User: The target is the Arm DNA-binding domain-containing protein from Gammaproteobacteria.

Target sequence: MALSDTKLRGLYGKPYSGPAEITEGDGLSVRITPAGTITFQYRYRWNGKPVRLTVGRYPSTSLKYARVIVGEMRALYM

Starting antibody Fv, with heavy (HC) and light (LC) chains each numbered sequentially: VH: DVKLVESGGGLVKLGGSLKLSCAASGFTFSKHGMSWVRQTPEKRLELVATIYKEPDVTYHPDTMKGRFTISRDNAKNTLYLQMSSLKSEDTALYYCARNHPRIFFLMEYWGQGTTLTVSS VL: DVVMTQTPLSLPVSLGDPASISCRSSQSIPEIFGHILLHWYLQKPGQSPKLLIYKLSNRYSGVPDKFSGSGSGTDFTLKISRVEAEDQGVYFCSQTSVESITFGGGTKLEIK

Predicted structure:
């Protein structure tokens, strides 16, 4: 289940009626508004509680950058 | 010994362009993320851009986007900043910095800086 | 963007006295795996900034134990137990939890 630049480009800035959140894996997801704004988020659980962190907004934040940042956030666990 | 030496600063007219360089030595350049940080005349520090060890992975704050481009040449151990459409508020001392390997955006080592002055 | 506000802007201190520098964020700094990514840099006169404290309270290599950082939420503090001449300079807080790095405006510490 992977996001792609083509998919995000097709969704961005357009009316959207699909799921508000689309997961990539390893805690990375996008949140999509009805207006077609796209926000990258990192989700994980910490001490039994869900945590959501904003990574950035498409297209200013690319999918490739979002994947790198999530990798760096995961490295902080160690 | 980590060494970061910036160059290419100078006086540039409004709307002009300039390319800054940072020569790196004392570490394996290709394995580290790098940043440009500027210090305004009011002494405020601002991130200009970050590039990861993967040269096509970059970050530019929205205020810098479209005007400034960070790049690197790992074969030459050199970091670059291409600047265009320069404004008076871009007048600053520009630092090259090496990022911490595990704590994102933490600037572990800084160069001495190179001065850009934008005049009318 | 997160705005980091430092107080005071200028801090004259007698030699040997303690000093305390405040940093406040415009929004709560989120934890990342329990880490508070709030950092301090020192720029001594005529020098570039140098990392002093990282992840709230960890002293960087070579930093004396007279420096300590603390805080939570929106309020953070750097303390210097006994100020010496070599401690003069501008202290900057910064955060890296929200999007990228943002810096406080700086606090100039001077021996009076």
């Amino acid at each position: 289940m992977a996001l792609s630049d083509t998919k995000l480009r097709g969704l961005y800035g357009k009316p959207y009626s699909g799921p508000a959140e689309i997961t990539e894996g390893d805690g990375l997801s996008v949140r999509i508004t009805p207006a077609g704004t796209i926000t990258f988020q990192y989700r994980y659980r910490w001490n039994g509680k869900p945590v959501r962190l904003t990574v950035g907004r498409y297209p200013s934040t690319s999918l490739k950058y979002a994947r790198v940042i999530v990798g760096e956030m995961r490295a902080l666990y160690m | 010994d980590v060494k970061l030496v910036e160059s290419g600063g100078g006086l540039v007219k409004l709307g002009g362009s300039l390319k800054l360089s940072c020569a790196a030595s004392g570490f394996t350049f290709s394995k580290h993320g790098m940043s440009w940080v500027r210090q305004t005349p009011e002494k405020r520090l601002e991130l200009v851009a970050t590039i990861y060890k993967e040269p096509d992975v970059t970050y530019h704050p929205d205020t810098m986007k479209g005007r400034f481009t960070i790049s690197r040449d790992n074969a030459k151990n050199t970091l670059y900043l291409q600047m265009s459409s320069l404004k008076s508020e871009d007048t600053a001392l520009y630092y090259c910095a090496r990022n911490h390997p595990r704590i994102f955006f933490l600037m572990e080592y800084w160069g001495q800086g190179t001065t850009l002055t934008v005049s009318s | 963007d997160v705005v980091m506000t430092q107080t005071p802007l200028s801090l004259p201190v007698s030699l040997g006295d303690p000093a305390s520098i405040s940093c406040r964020s415009s929004q709560s700094i989120p934890e990342i795996f329990g880490h508070i990514l709030l950092h301090w840099y020192l720029q001594k006169p005529g020098q570039s900034p140098k990392l002093l404290i990282y992840k709230l309270s960890n002293r960087y290599s070579g930093v004396p134990d007279k420096f300590s950082g603390s805080g939570s939420g929106t309020d953070f503090t750097l303390k210097i137990s006994r100020v010496e001449a070599e401690d003069q300079g501008v202290y900057f807080c910064s955060q890296t939890s929200v999007e990228s790095i943002t810096f406080g405006g700086g606090t100039k510490l001077e021996i009076k």

Advisor: All structures and binding effects here come from computation rather than measurement.

User: What does asparagine in place of LC Phe33 do?

Advisor: The variant ranks lower than the starting design. Phe33, in CDR-L1, nestles among the target's Tyr42, Tyr44, Trp46, Met73, Arg74, Leu76 and Tyr77, and its backbone hydrogen-bonds to Tyr44. Asparagine yields no reliable bound structure, and is probably too small and polar for this aromatic pocket.

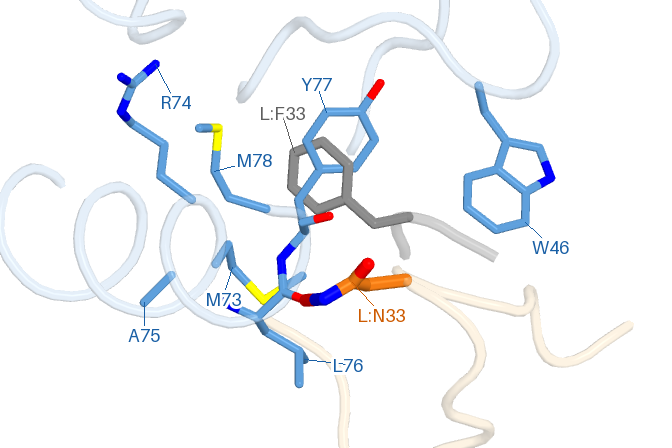
Asparagine (orange) in place of LC Phe33 (gray), with target residues including Trp46, Met73 and Tyr77 in blue. These views use one predicted model apiece and draw its polar contacts as dashes; the description keeps to bonds found in a majority of the models.

User: And proline in place of LC Phe33?

Advisor: This mutation is expected to reduce affinity. Proline reaches only the target's Tyr44, Trp46 and Tyr77, and the backbone hydrogen bond disappears. New contacts elsewhere apparently cannot offset a less well-filled pocket.

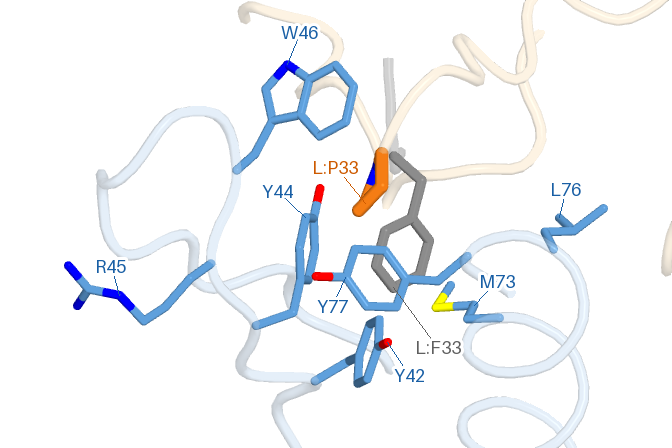
Proline in place of LC Phe33, near target Tyr44, Trp46 and Tyr77.

User: What about arginine in place of HC Tyr52?

Advisor: The ranking stays about level, so the starting design remains the incumbent. Tyr52, in CDR-H2, lies against Tyr65, Val68 and Glu72 on a target helix. Arginine trades that packing for a salt bridge to Glu72, and the gain and loss may roughly cancel.

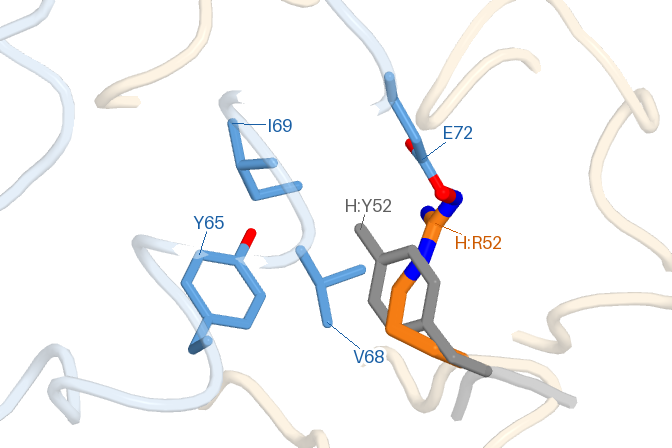
Arginine in place of HC Tyr52, near target Tyr65, Val68 and Glu72.

User: Suppose we put lysine in place of HC Phe104 and isoleucine in place of LC Gly34?

Advisor: That variant ranks far lower, and no dependable complex emerges. Phe104, in CDR-H3, covers the target's Glu72, Met73 and Leu76, while Gly34 only grazes target Trp46. A charge on a largely nonpolar patch or added bulk in CDR-L1 could be responsible.

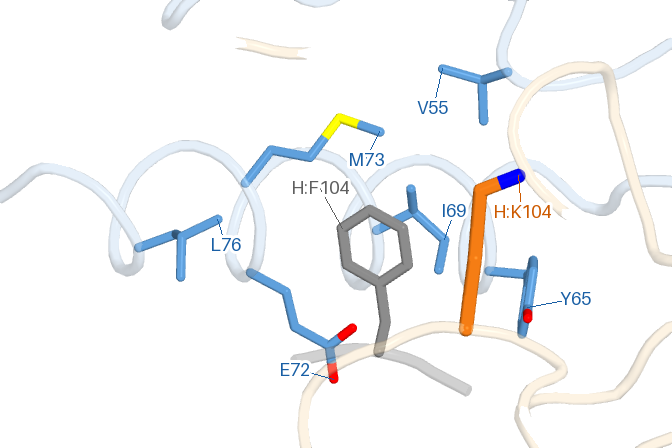
Lysine in place of HC Phe104, near target Glu72, Met73 and Leu76.

User: How about methionine in place of LC Ile32, with aspartate in place of LC Gly34?

Advisor: Predicted affinity falls. Methionine keeps isoleucine's contact with target Leu53 but swaps Leu76 for Met73, and aspartate hydrogen-bonds to target Trp46. Between them, LC Phe33 loses the target's Arg74 and Leu76, so the pair may unsettle the loop.

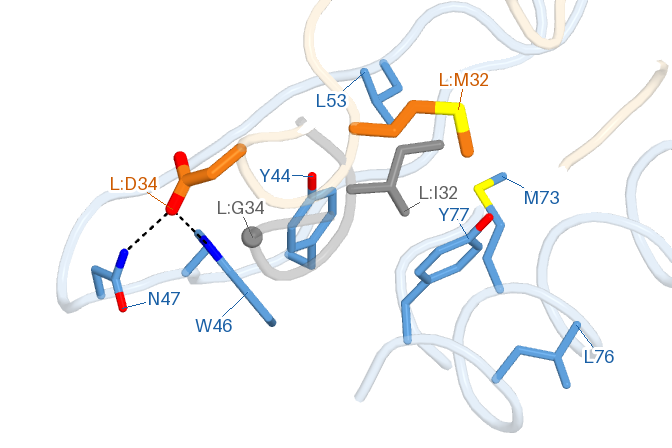
Methionine in place of LC Ile32 and aspartate in place of LC Gly34, near target Trp46, Leu53 and Met73.

User: What happens with glutamine in place of LC Glu99?

Advisor: It ranks about even with the incumbent and is not kept. Glu99, in CDR-L3, hardly meets target Tyr65, and glutamine rests against target Thr54 instead. The charge here seems to matter little.

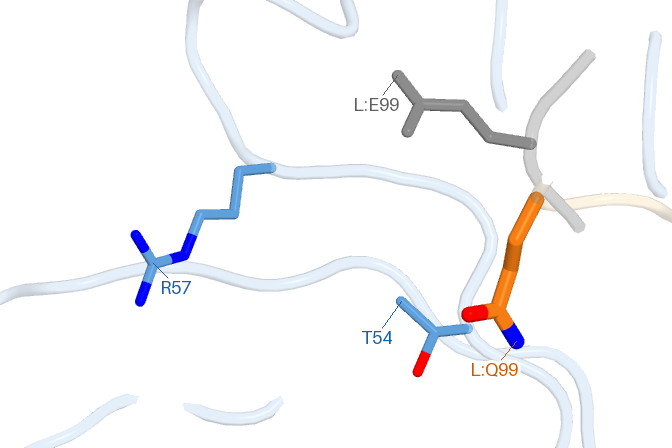
Glutamine in place of LC Glu99, near target Thr54 and Arg57.

User: And proline in place of LC Val98?

Advisor: Proline is expected to enhance affinity, and this variant becomes the incumbent. Valine has no lasting contact with the target, whereas proline touches Ile69 and makes a backbone hydrogen bond to Tyr65. HC Tyr52 also gains a hydrogen bond to that tyrosine. The rigid ring may hold CDR-L3 in a shape that suits the helix.

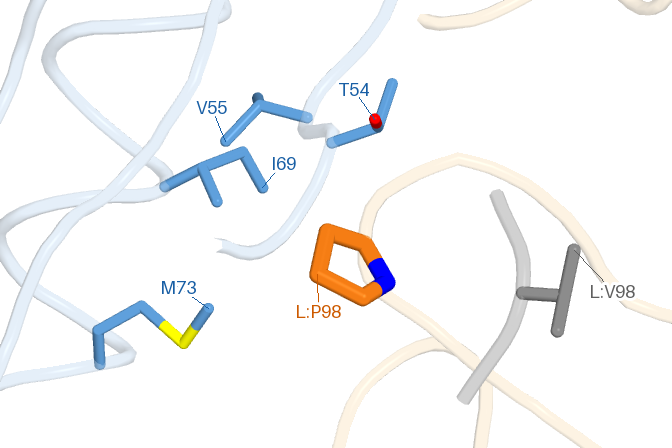
Proline in place of LC Val98, with the old binder laid onto the new pose, near target Val55, Ile69 and Met73.

User: With Pro98 present, what does arginine in place of HC Tyr52 do?

Advisor: Now it ranks far lower. Arginine again pairs with target Glu72 and still touches Val68, but tyrosine's packing and hydrogen bond with Tyr65 vanish, as do LC Pro98's contacts with Tyr65 and Ile69. A once neutral mutation seems costly because it undoes what proline added.

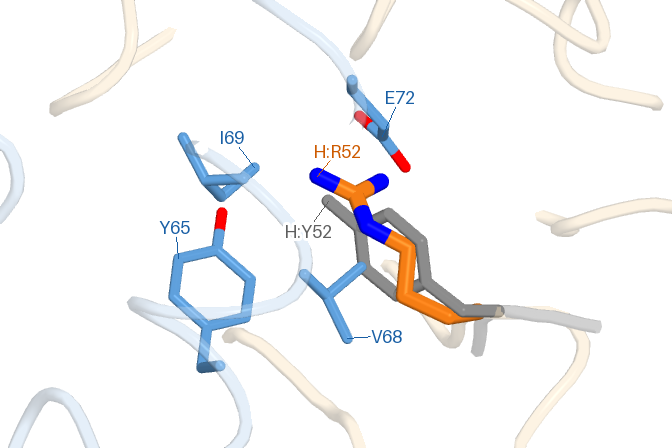
Arginine in place of HC Tyr52, near target Tyr65, Ile69 and Glu72.

User: What about asparagine in place of HC Asp56, with histidine in place of LC Phe33?

Advisor: The pair ranks higher and is carried forward. Asparagine gives up aspartate's salt bridge to target Lys64. Histidine loses target Met73 but stays in the pocket, keeps the backbone bond to Tyr44 and adds a hydrogen bond to Tyr42. A flat ring with polar atoms plausibly suits these tyrosines, though neither mutation can be credited alone.

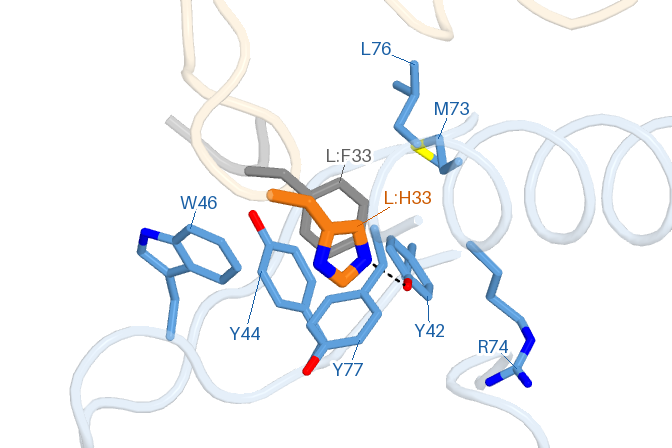
Histidine in place of LC Phe33, near target Tyr42, Tyr44, Trp46 and Tyr77.

User: And tyrosine in place of HC Arg102?

Advisor: Predicted affinity is essentially unchanged, and the incumbent stands. Arginine, in CDR-H3, only brushes the target's Glu72 and Leu76, while tyrosine lies against both and Ala75. LC Pro98 loses its bond to target Tyr65 as HC Tyr52 gains one, so the changes may balance.

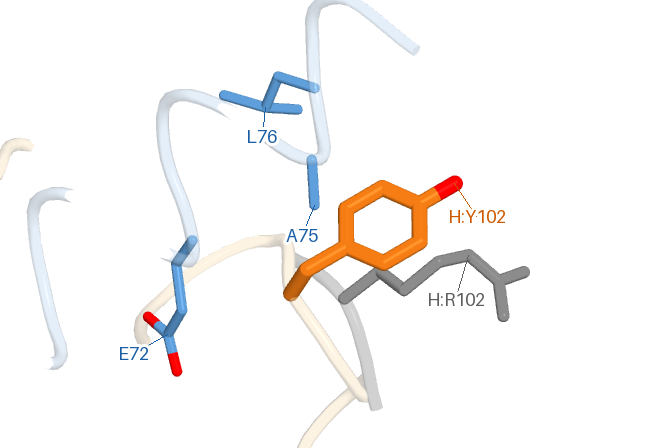
Tyrosine in place of HC Arg102, near target Glu72, Ala75 and Leu76.

User: What does aspartate in place of LC Glu31 do?

Advisor: It is expected to reduce affinity sharply. Both residues make the same backbone hydrogen bond to target Tyr44, and nothing else shifts, so the contacts leave this result unexplained.

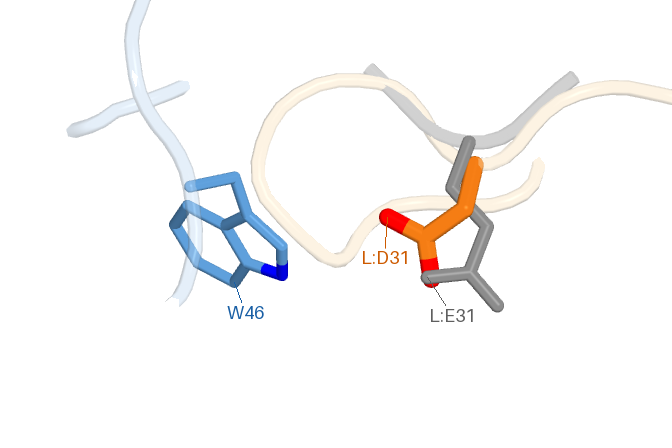
Aspartate in place of LC Glu31, near target Trp46.

User: How about phenylalanine in place of LC Gly34?

Advisor: The variant ranks far below the incumbent. Phenylalanine presses against target Trp46, which glycine scarcely reaches, so lost contact is not the explanation. The loop may need a backbone shape that glycine adopts most easily.

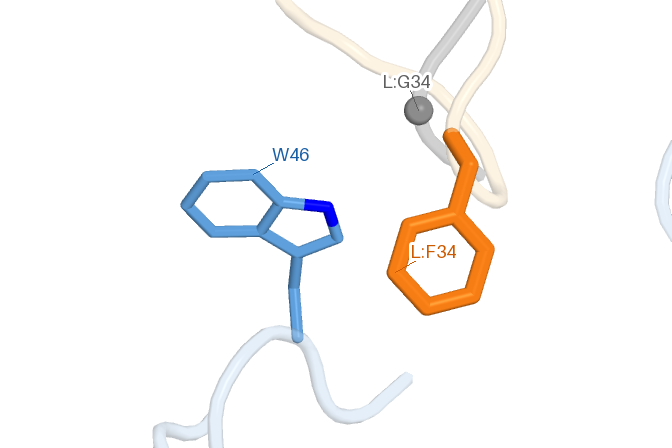
Phenylalanine in place of LC Gly34, near target Trp46.

User: Suppose we put histidine in place of HC Tyr59 and asparagine in place of LC Pro98?

Advisor: Together they rank lower. Histidine keeps tyrosine's contact with target Tyr65. Asparagine retains target Met73, adds Leu53 and bonds to the Thr54 backbone, but drops proline's Val55 contact and bond to Tyr65. Losing proline is a plausible cause, though histidine could contribute.

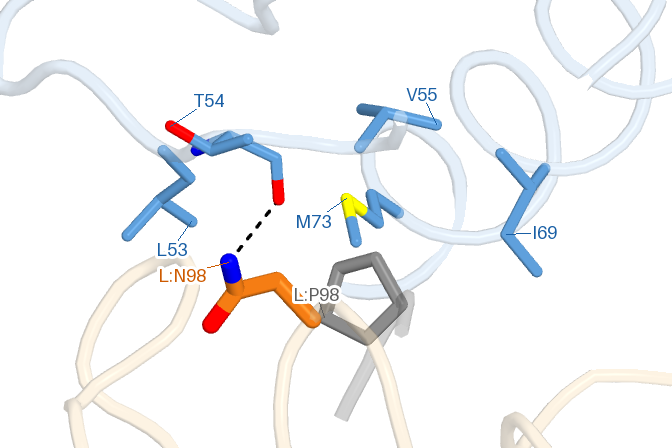
Asparagine in place of LC Pro98, near target Leu53, Thr54, Val55 and Met73.

User: And glutamate in place of LC Ile32?

Advisor: A large drop in affinity is predicted. Isoleucine sits among the target's Leu53, Met73 and Leu76, and with glutamate the binding mode becomes uncertain. Burying a charge among these nonpolar side chains is probably too costly.

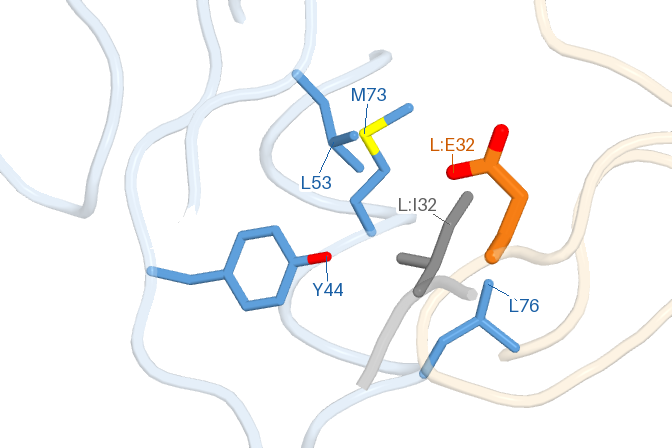
Glutamate in place of LC Ile32, near target Leu53, Met73 and Leu76.

User: What about tryptophan in place of LC Gly34?

Advisor: This ranks far lower, although tryptophan reaches both Trp46 and Tyr77 on the target. As with phenylalanine, extra contact does not help, which supports the idea that the loop's shape depends on glycine.

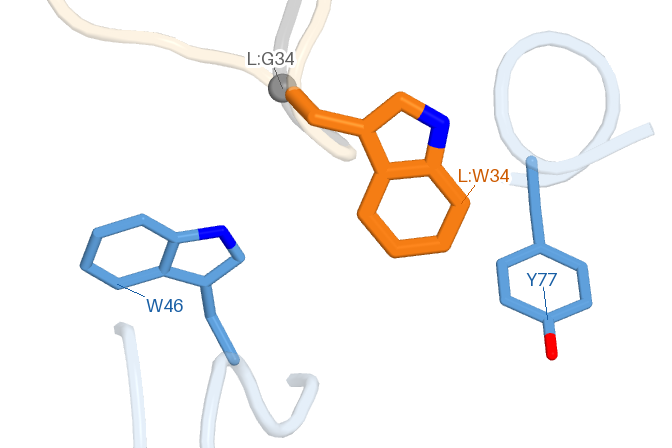
Tryptophan in place of LC Gly34, near target Trp46 and Tyr77.

User: What happens with phenylalanine in place of HC Tyr52?

Advisor: The mutation is expected to enhance affinity, giving a new incumbent. Phenylalanine keeps the target's Tyr65, Val68 and Glu72 and adds Ile69, which LC Pro98 also regains. Tyrosine's hydroxyl has no hydrogen bond to the target in the previous incumbent, so removing it may let the ring settle better. The gain comes despite HC Glu54 nearing the like-charged target Glu72.

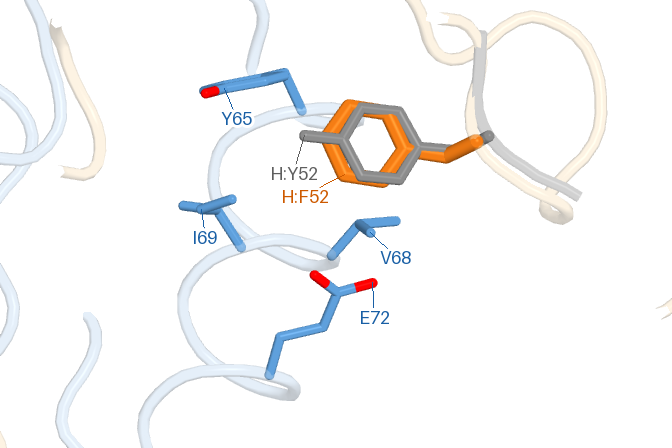
Phenylalanine in place of HC Tyr52, near target Tyr65, Val68, Ile69 and Glu72.

User: And tyrosine in place of HC Arg102, with lysine in place of HC Phe105?

Advisor: The ranking barely moves, so neither is kept. Both original residues make only glancing contact. Tyrosine meets the target's Ala75 and Leu76, and lysine hydrogen-bonds to target Tyr65, but HC Lys65 loses its bond to the backbone of target Ser60, perhaps offsetting these additions.

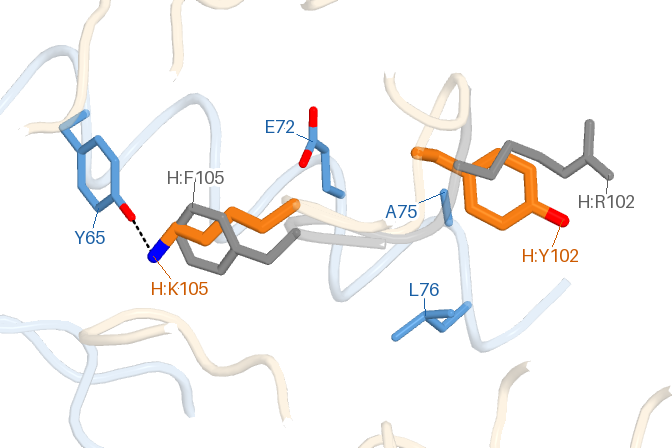
Tyrosine in place of HC Arg102 and lysine in place of HC Phe105, near target Tyr65, Ala75 and Leu76.

User: Which design ranks highest overall?

Advisor: The one carrying HC Phe52, HC Asn56, LC His33 and LC Pro98. It ranks far higher than the start, and its interface is predicted with confidence.

Final sequence: VH: DVKLVESGGGLVKLGGSLKLSCAASGFTFSKHGMSWVRQTPEKRLELVATIFKEPNVTYHPDTMKGRFTISRDNAKNTLYLQMSSLKSEDTALYYCARNHPRIFFLMEYWGQGTTLTVSS VL: DVVMTQTPLSLPVSLGDPASISCRSSQSIPEIHGHILLHWYLQKPGQSPKLLIYKLSNRYSGVPDKFSGSGSGTDFTLKISRVEAEDQGVYFCSQTSPESITFGGGTKLEIK

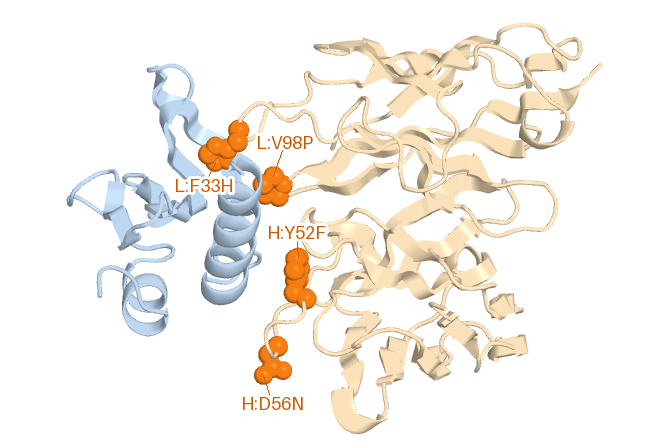
The final complex, with the target pale blue, the binder pale orange and side chains that differ from the start as orange spheres.

User: What does this target want from a binder?

Advisor: The predictions favor a flat ring at LC 33, in the target pocket of Tyr42, Tyr44, Trp46 and Tyr77, with histidine able to add a hydrogen bond. Around it, they favor glutamate at LC 31, glycine at LC 34 and isoleucine at LC 32, against the target's Leu53, Met73 and Leu76.

Along the target helix from Tyr65 to Met73, they favor nonpolar rings: phenylalanine at HC 52, proline at LC 98 and, on weaker evidence, the original phenylalanine at HC 104. The salt bridge to target Lys64 appears dispensable, and added contacts at LC 99, HC 102 and HC 105 bring no clear gain.

They disfavor asparagine or proline at LC 33, a charge at LC 32, shortening LC Glu31, bulk at LC 34 and, with Pro98 present, trading the HC 52 ring for a salt bridge.